Scientist: The target is glutaredoxin-like protein DUF836, from Actinomycetes.

Target sequence: MRTVKLTLIGKPGCHLCDDAREVIAGVRADAASRGVSTELEELDILQDPALARKYAEHIPVVQIGGKQHAIWRVDAVRLTAAIDKAARGGIFSQFVKDSPS

Starting minibinder: LVRRVYREIERLVLVEGKTLSEGYEWLDQLAKRTGSPKLMELADRFQDIAFDRMMNEGIDDSPAGTLRERRAYLAELRAAADEIAQ

In silico complex, binder last:
């Protein structure tokens, strides 16, 4: 089974980022209770000027498998659905990924 | 009401130098506190505009163009505000 990788890009002191973190935590716990494994990486734009330049207007940014999922307000229902799709599509994506890239 | 809220977002971003993210946060909290369906719709439209531009334009790391990009985002938001206010 393939672990779904999540990335949260934000900064300290950001209320939207705090809200997003709480939503992600709840969704991850629910996914784990259903046997869907997730991995969360948090990036801080204050630690990387290039990251800040790229994302400062859009934080918090949520990515699934390195692909942009949402900005600013994160919806638990949509994130759950996207994680489930990524977990299922991991098998399908693995097949497609072995095609020319 | 919606047009007045738009102008405050414009002022926060263009005059006070806030980021679009910070302008959105202000709108989101106002919509939540008031329960206004029109402000909630404006917040949704703002999020959609910003996400779509990030996904389709790939113009999210141009420091020299920050003001021009903010003006472009705000022009689309203004159009949305006018539509909602109608």
């Amino acid at each position: 089974m393939r672990t779904v990788k999540l990335t949260l890009i934000g900064k300290p002191g950001c209320h939207l980022c705090d809200d997003a973190r709480e939503v992600i935590a709840g969704v991850r716990a629910d996914a784990a209770s259903r046997g869907v494994s997730t991995e969360l990486e948090e990036l801080d734009i204050l630690q990387d000027p290039a990251l800040a330049r790229k994302y400062a207007e859009h934080i918090p940014v949520v990515q699934i498998g390195g692909k942009q999922h949402a900005i600013w307000r994160v919806d638990a229902v949509r994130l759950t659905a996207a994680i489930d799709k990524a977990a299922r599509g991991g098998i399908f994506s693995q097949f497609v990924k072995d095609s020319p890239s | 009401l919606v047009r007045r809220v738009y102008r405050e977002i414009e002022r926060l971003v263009l005059v006070e130098g806030k980021t679009l993210s910070e302008g959105y946060e202000w709108l989101d909290q106002l919509a939540k506190r008031t329960g206004s369906p029109k402000l909630m719709e404006l917040a949704d439209r703002f999020q959609d505009i910003a996400f779509d531009r990030m996904m389709n334009e790939g113009i999210d790391d141009s420091p020299a163009g920050t003001l021009r990009e903010r003006r472009a985002y705000l022009a689309e938001l203004r159009a949305a505000a006018d539509e909602i206010a109608q």

All structures and outcomes here are computed predictions, and none is a laboratory measurement. What happens with F51E and M54F in the binder's third helix?

Colleague: The modelled interface improves. Binder F51 lies along target residues Q68 to I71, while the glutamate keeps only I71. At binder position 54, phenylalanine retains methionine's contacts with target H58, Q68 and I71 and also reaches Y55 and V61. The broad ring plausibly fills this partly hydrophobic patch better, though the credit cannot be divided between the changes. This design becomes the parent.

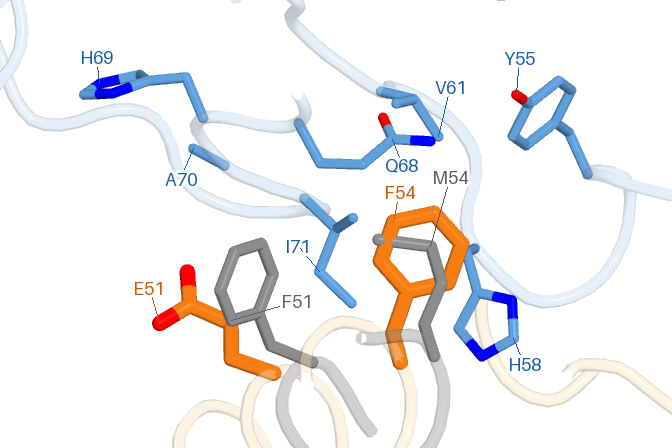
Binder changes M54F and F51E near target Y55, H58, V61 and Q68 to I71, with old side chains gray, new ones orange and target residues blue. Here and below, any dashes link polar atoms that lie close in one sampled model; a bond that most other predictions lack is treated as absent in the text.

Scientist: What about Q47N with F54A on that parent?

Colleague: The modelled interface deteriorates. Binder Q47 hydrogen-bonds to the backbone of target I71 and R73, and the shorter asparagine keeps only the R73 bond, while touching W72. Alanine retains just I71 from the patch the ring covers. Either loss could matter, and the parent stays.

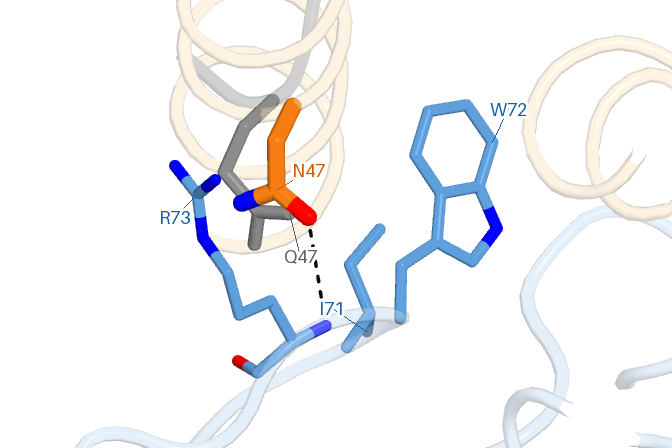
Binder change Q47N beside target I71, W72 and R73.

Scientist: And Q29S, in the second helix?

Colleague: That leaves the modelled interface essentially unchanged. Binder Q29 only grazes target H15, and serine makes no lasting contact, so there seems little to lose at this edge. The change is not carried forward.

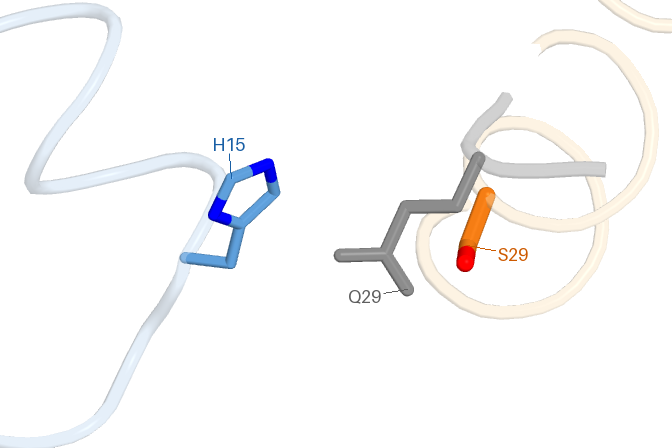
Binder change Q29S near target H15.

Scientist: How do E22P and F54L fare together?

Colleague: The modelled interface deteriorates sharply. Proline removes binder E22's salt bridge to target K11, and leucine keeps H58 and Q68 but loses Y55, V61 and I71. The backbone-to-backbone hydrogen bond between binder S21 and target E57 also goes. Proline has no amide hydrogen and restricts the backbone, so it may disturb its neighbors in the second helix, but the leucine could contribute too.

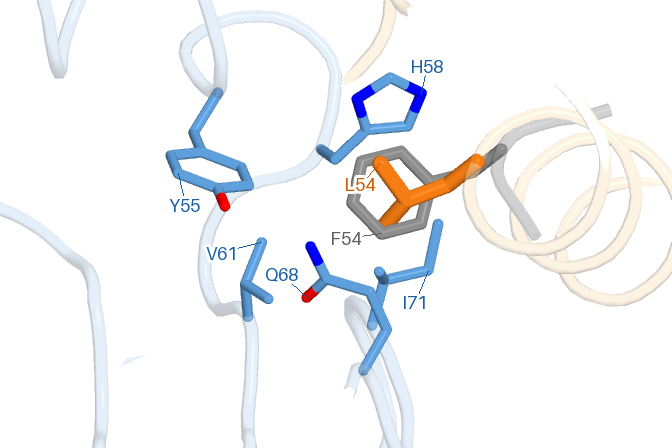
Binder change F54L among target Y55, H58, V61, Q68 and I71.

Scientist: What does D61H with R70K do?

Colleague: The modelled interface holds level. Binder D61, in a loop, rests against target R53, and histidine adds a hydrogen bond to that residue's backbone and a contact with K54. In the fourth helix, lysine preserves binder R70's salt bridge to target E57, suggesting that either positive side chain can serve. The extra contacts bring no net gain, and the parent is kept.

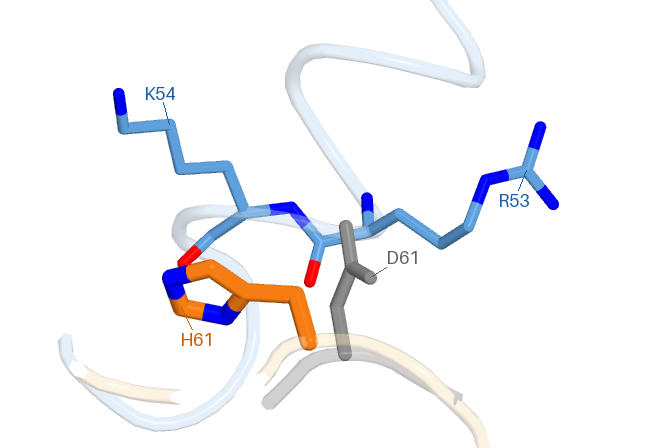
Binder change D61H beside target R53 and K54.

Scientist: What about F54T alone?

Colleague: With threonine, the modelled interface deteriorates. It touches target H58 and hydrogen-bonds to Q68, but gives up Y55, V61 and I71. This step isolates binder position 54, and suggests that a small polar group cannot make up for the surface the ring buries.

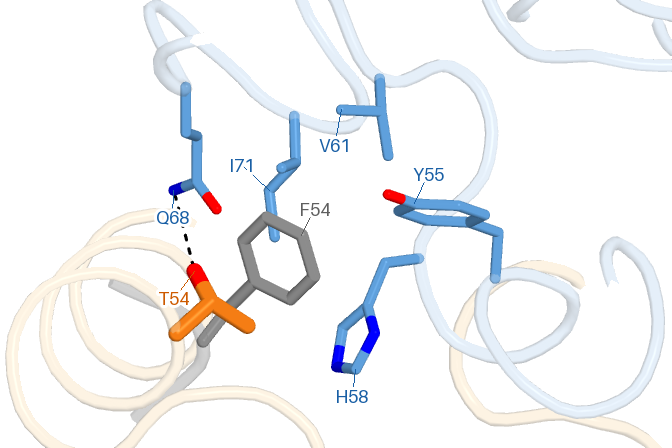
Binder change F54T among target Y55, H58, V61, Q68 and I71.

Scientist: And M55T with T66Y?

Colleague: The pair brings a large deterioration of the modelled interface. Binder M55 stretches along target Q68, H69 and A70, whereas threonine merely brushes Q68. Binder position 66 trades a faint contact with target E57 for a hydrogen bond to the R53 backbone. Losing methionine's reach is a plausible cost, though the bulky tyrosine may also be hard to accommodate.

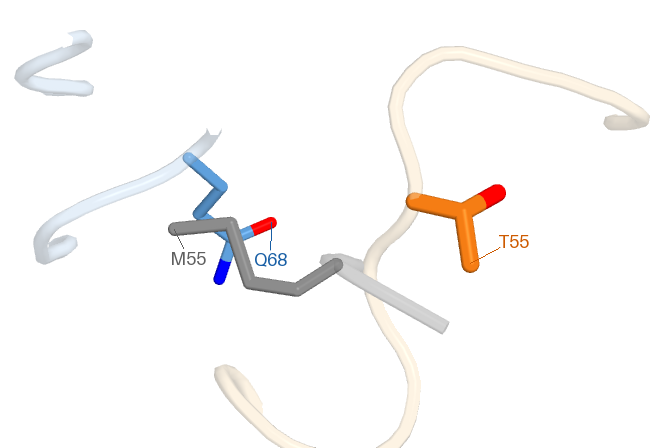
Binder change M55T near target Q68, with the old binder laid onto the new pose.

Scientist: How does F46L combine with Q47N?

Colleague: Again the modelled interface deteriorates. Leucine still meets target W72, as binder F46 does, and this time asparagine keeps the hydrogen bonds to both the I71 and R73 backbones, although its side-chain contact shifts from R73 to W72. The contacts give no clear explanation. Leucine may fit the tryptophan less well than a ring does, but that is not tested separately.

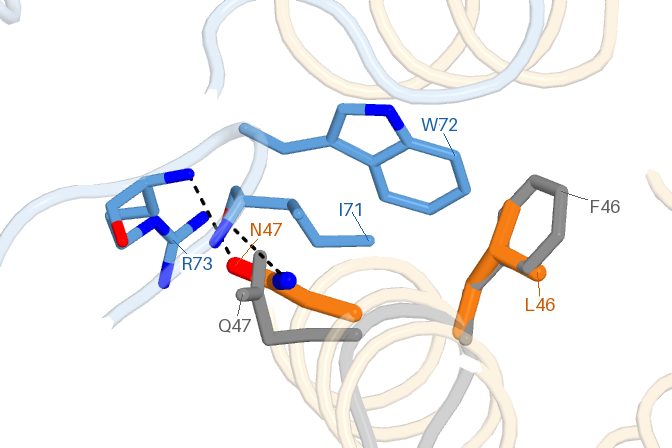
Binder changes Q47N and F46L beside target I71, W72 and R73.

Scientist: What happens with F54Y?

Colleague: There is no appreciable change in the modelled interface. Tyrosine keeps target H58, Q68 and I71 and adds a hydrogen bond to Q68, while losing Y55 and V61. Set beside the threonine result, this suggests that a large aromatic side chain matters more than the exact set of neighbors. The parent keeps phenylalanine.

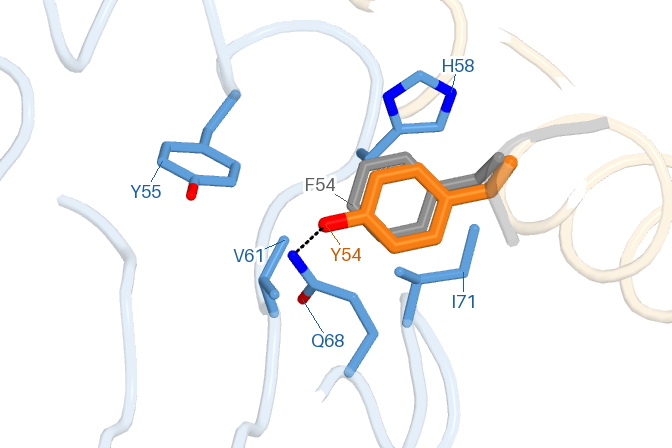
Binder change F54Y among target Y55, H58, V61, Q68 and I71.

Scientist: And S21M?

Colleague: The modelled interface comes out about the same. Binder S21 hydrogen-bonds to the backbone of target I59, which methionine's side chain cannot do. Methionine instead adds contacts with target C14 and L16, keeping I59, W72 and the backbone pairing with E57. Nonpolar contact may be offsetting the lost bond. Serine stays.

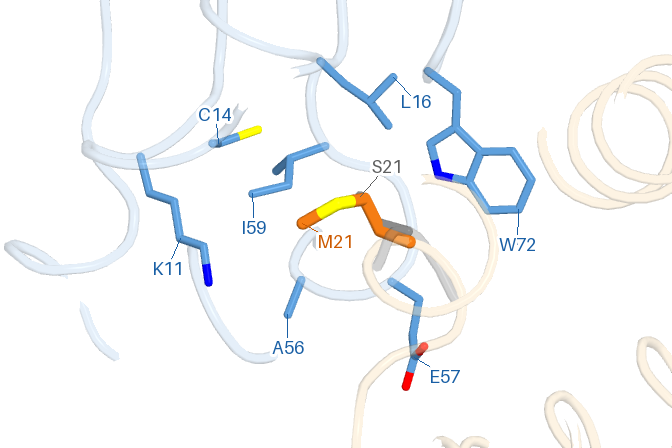
Binder change S21M near target C14, L16, E57, I59 and W72.

Scientist: What comes of Q47M and D61R?

Colleague: Together they make the modelled interface deteriorate. Methionine lies against target W72 and R73, but lacks the amide that binder Q47 uses to bond to the I71 and R73 backbone. Arginine moves the loop's contact from target R53 to K54, and binder M55 loses target H69 and A70. The missing bonds are a likely cost, though arginine also brings positive charge to a positive stretch of the target.

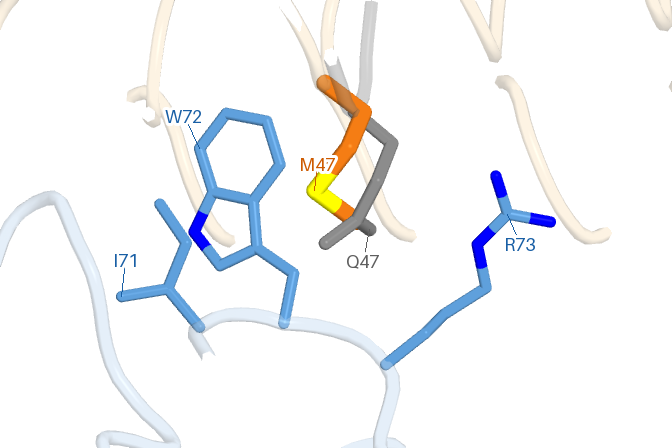
Binder change Q47M beside target I71, W72 and R73.

Scientist: And Q47R with R70H?

Colleague: Here the modelled interface deteriorates as well. Arginine at binder position 47 loses glutamine's bonds to the target backbone and sits close to the like charge of target R78. At binder position 70, the mostly neutral histidine replaces the salt bridge to target E57 with a hydrogen bond. Both changes look electrostatically unfavorable, and their effects cannot be separated.

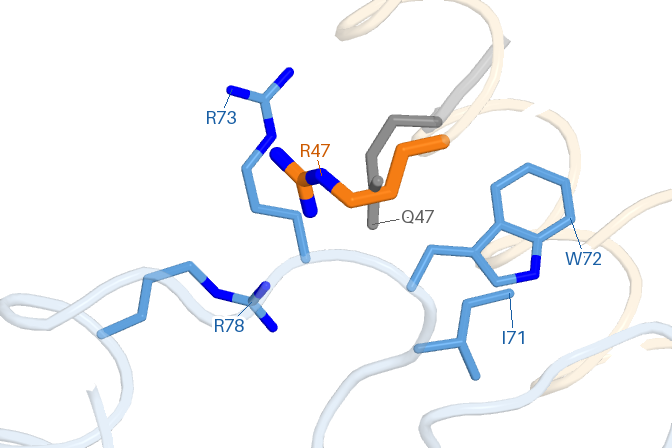
Binder change Q47R near target I71, W72, R73 and R78.

Scientist: What about F46M and E51I?

Colleague: The result is a deterioration of the modelled interface. Methionine still touches target W72 and isoleucine still touches I71, so the direct contacts explain little. Elsewhere, binder Y73 loses its hydrogen bond to target H58, binder Q47 its side-chain contact with target R73, and binder M55 its contact with target A70. The fit may have shifted subtly. Both replacements of F46 accompany a setback, but neither comes alone.

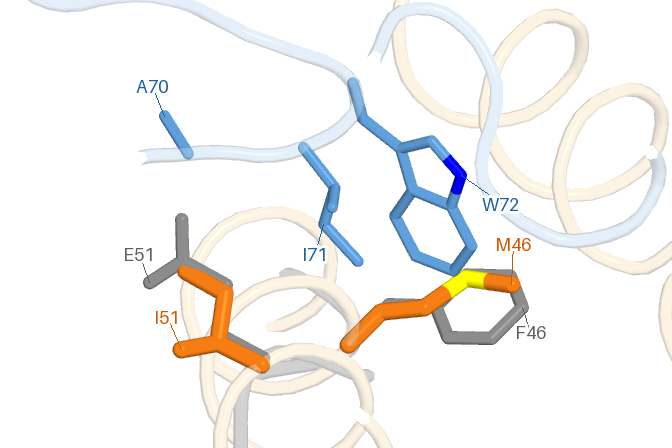
Binder changes E51I and F46M beside target A70, I71 and W72.

Scientist: How do E22Q and A50L turn out?

Colleague: The modelled interface deteriorates markedly. Neutral glutamine gives up the salt bridge and hardly reaches target K11. Binder A50 sits against target W72, and leucine extends to H58 and I71 too, while the bond from binder Y73 to target H58 disappears. Leucine may be crowding a space suited to alanine. Still, both steps that remove the K11 salt bridge by changing binder E22 fare badly, so that loss may matter too.

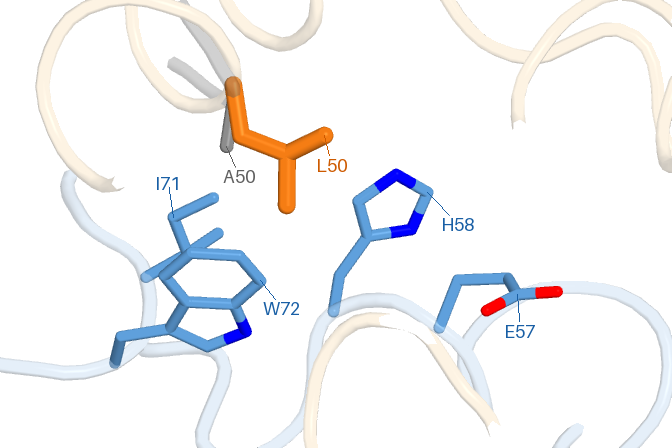
Binder change A50L among target E57, H58, I71 and W72.

Scientist: What does Q47H do by itself?

Colleague: The modelled interface neither improves nor deteriorates noticeably. Histidine keeps the hydrogen bond to the target I71 backbone, loses the one to R73, and lies against W72 and R73. Binder E51 also gains a bond to the I71 backbone. Glutamine is apparently replaceable by another side chain that can bond here, although it stays in the parent.

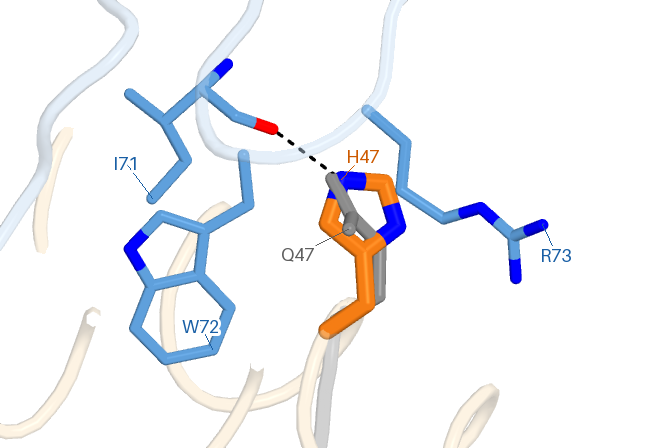
Binder change Q47H beside target I71, W72 and R73.

Scientist: And L20M with E25R?

Colleague: With those, the modelled interface deteriorates. Methionine keeps binder L20's backbone hydrogen bond to target E57 and its contact with W72, but no longer nestles against E57. Arginine still touches target H15 and L16, but lacks binder E25's bond to the H15 backbone. The salt bridge from binder E22 to target K11 goes too. These losses around the start of the second helix could together account for the result.

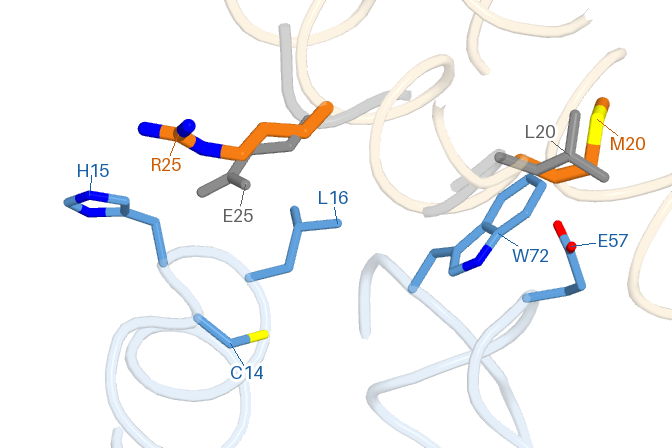
Binder changes E25R and L20M near target C14, H15, L16, E57 and W72.

Scientist: What happens with Y73F?

Colleague: Removing that hydroxyl makes the modelled interface deteriorate. Binder Y73 hydrogen-bonds to target H58 and rests against it, whereas phenylalanine loses both interactions and only skims W72. As the sole change, it points to the hydroxyl as useful, probably both for the bond and for positioning the ring.

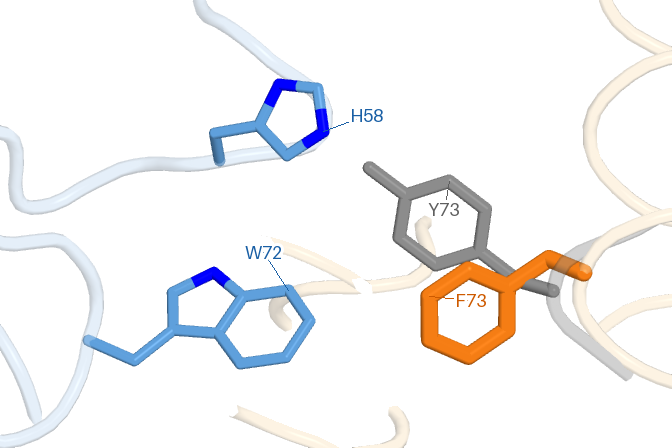
Binder change Y73F near target H58 and W72.

Scientist: And E69M, in the same helix?

Colleague: The modelled interface improves greatly. Binder E69 has no stable contact with the target, while methionine settles against target E57 and H58. Binder E51 also gains a hydrogen bond to the target I71 backbone, but that bond appears in steps that bring no gain. More likely, the flexible nonpolar side chain adds buried surface while removing a negative charge near target E57. This design becomes the parent.

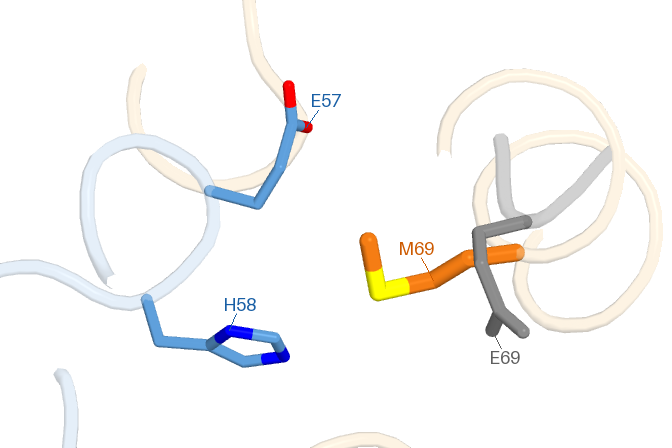
Binder change E69M beside target E57 and H58.

Scientist: Which design is best overall?

Colleague: That one, carrying F51E, M54F and E69M. Its modelled interface is greatly improved over the start and is predicted with confidence. In it, binder E51 also forms a salt bridge with target R78.

Final sequence: LVRRVYREIERLVLVEGKTLSEGYEWLDQLAKRTGSPKLMELADRFQDIAEDRFMNEGIDDSPAGTLRMRRAYLAELRAAADEIAQ

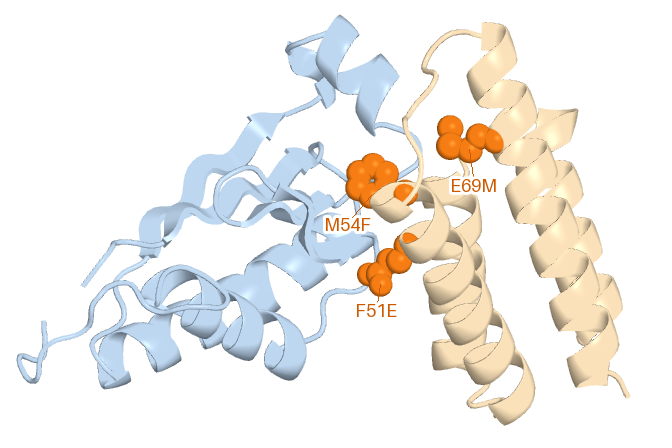
The whole final complex, with the target pale blue, the binder pale orange and side chains that differ from the start as orange spheres.

Scientist: So what does this target want from a binder?

Colleague: The predictions favor close coverage of target E57, H58, I71 and W72. The clearest evidence, from single changes, supports methionine at binder position 69, an aromatic ring at 54, and tyrosine's hydroxyl at 73 facing target H58. Binder position 47 accepts glutamine or histidine bonding to the target backbone, and 21 accepts serine or methionine while its backbone pairs with target E57.

Paired changes suggest, less firmly, keeping binder F46 and a small A50 against target W72, a long M55 along target Q68 to A70, and L20 and E25 in the second helix. They also favor a negative binder residue at 22 for target K11 and a positive one at 70 for target E57.

The predictions argue against a small side chain at binder position 54 or phenylalanine at 73 and, more tentatively, against proline at 22, extra bulk at 50, or positive charge at 47 near target R78.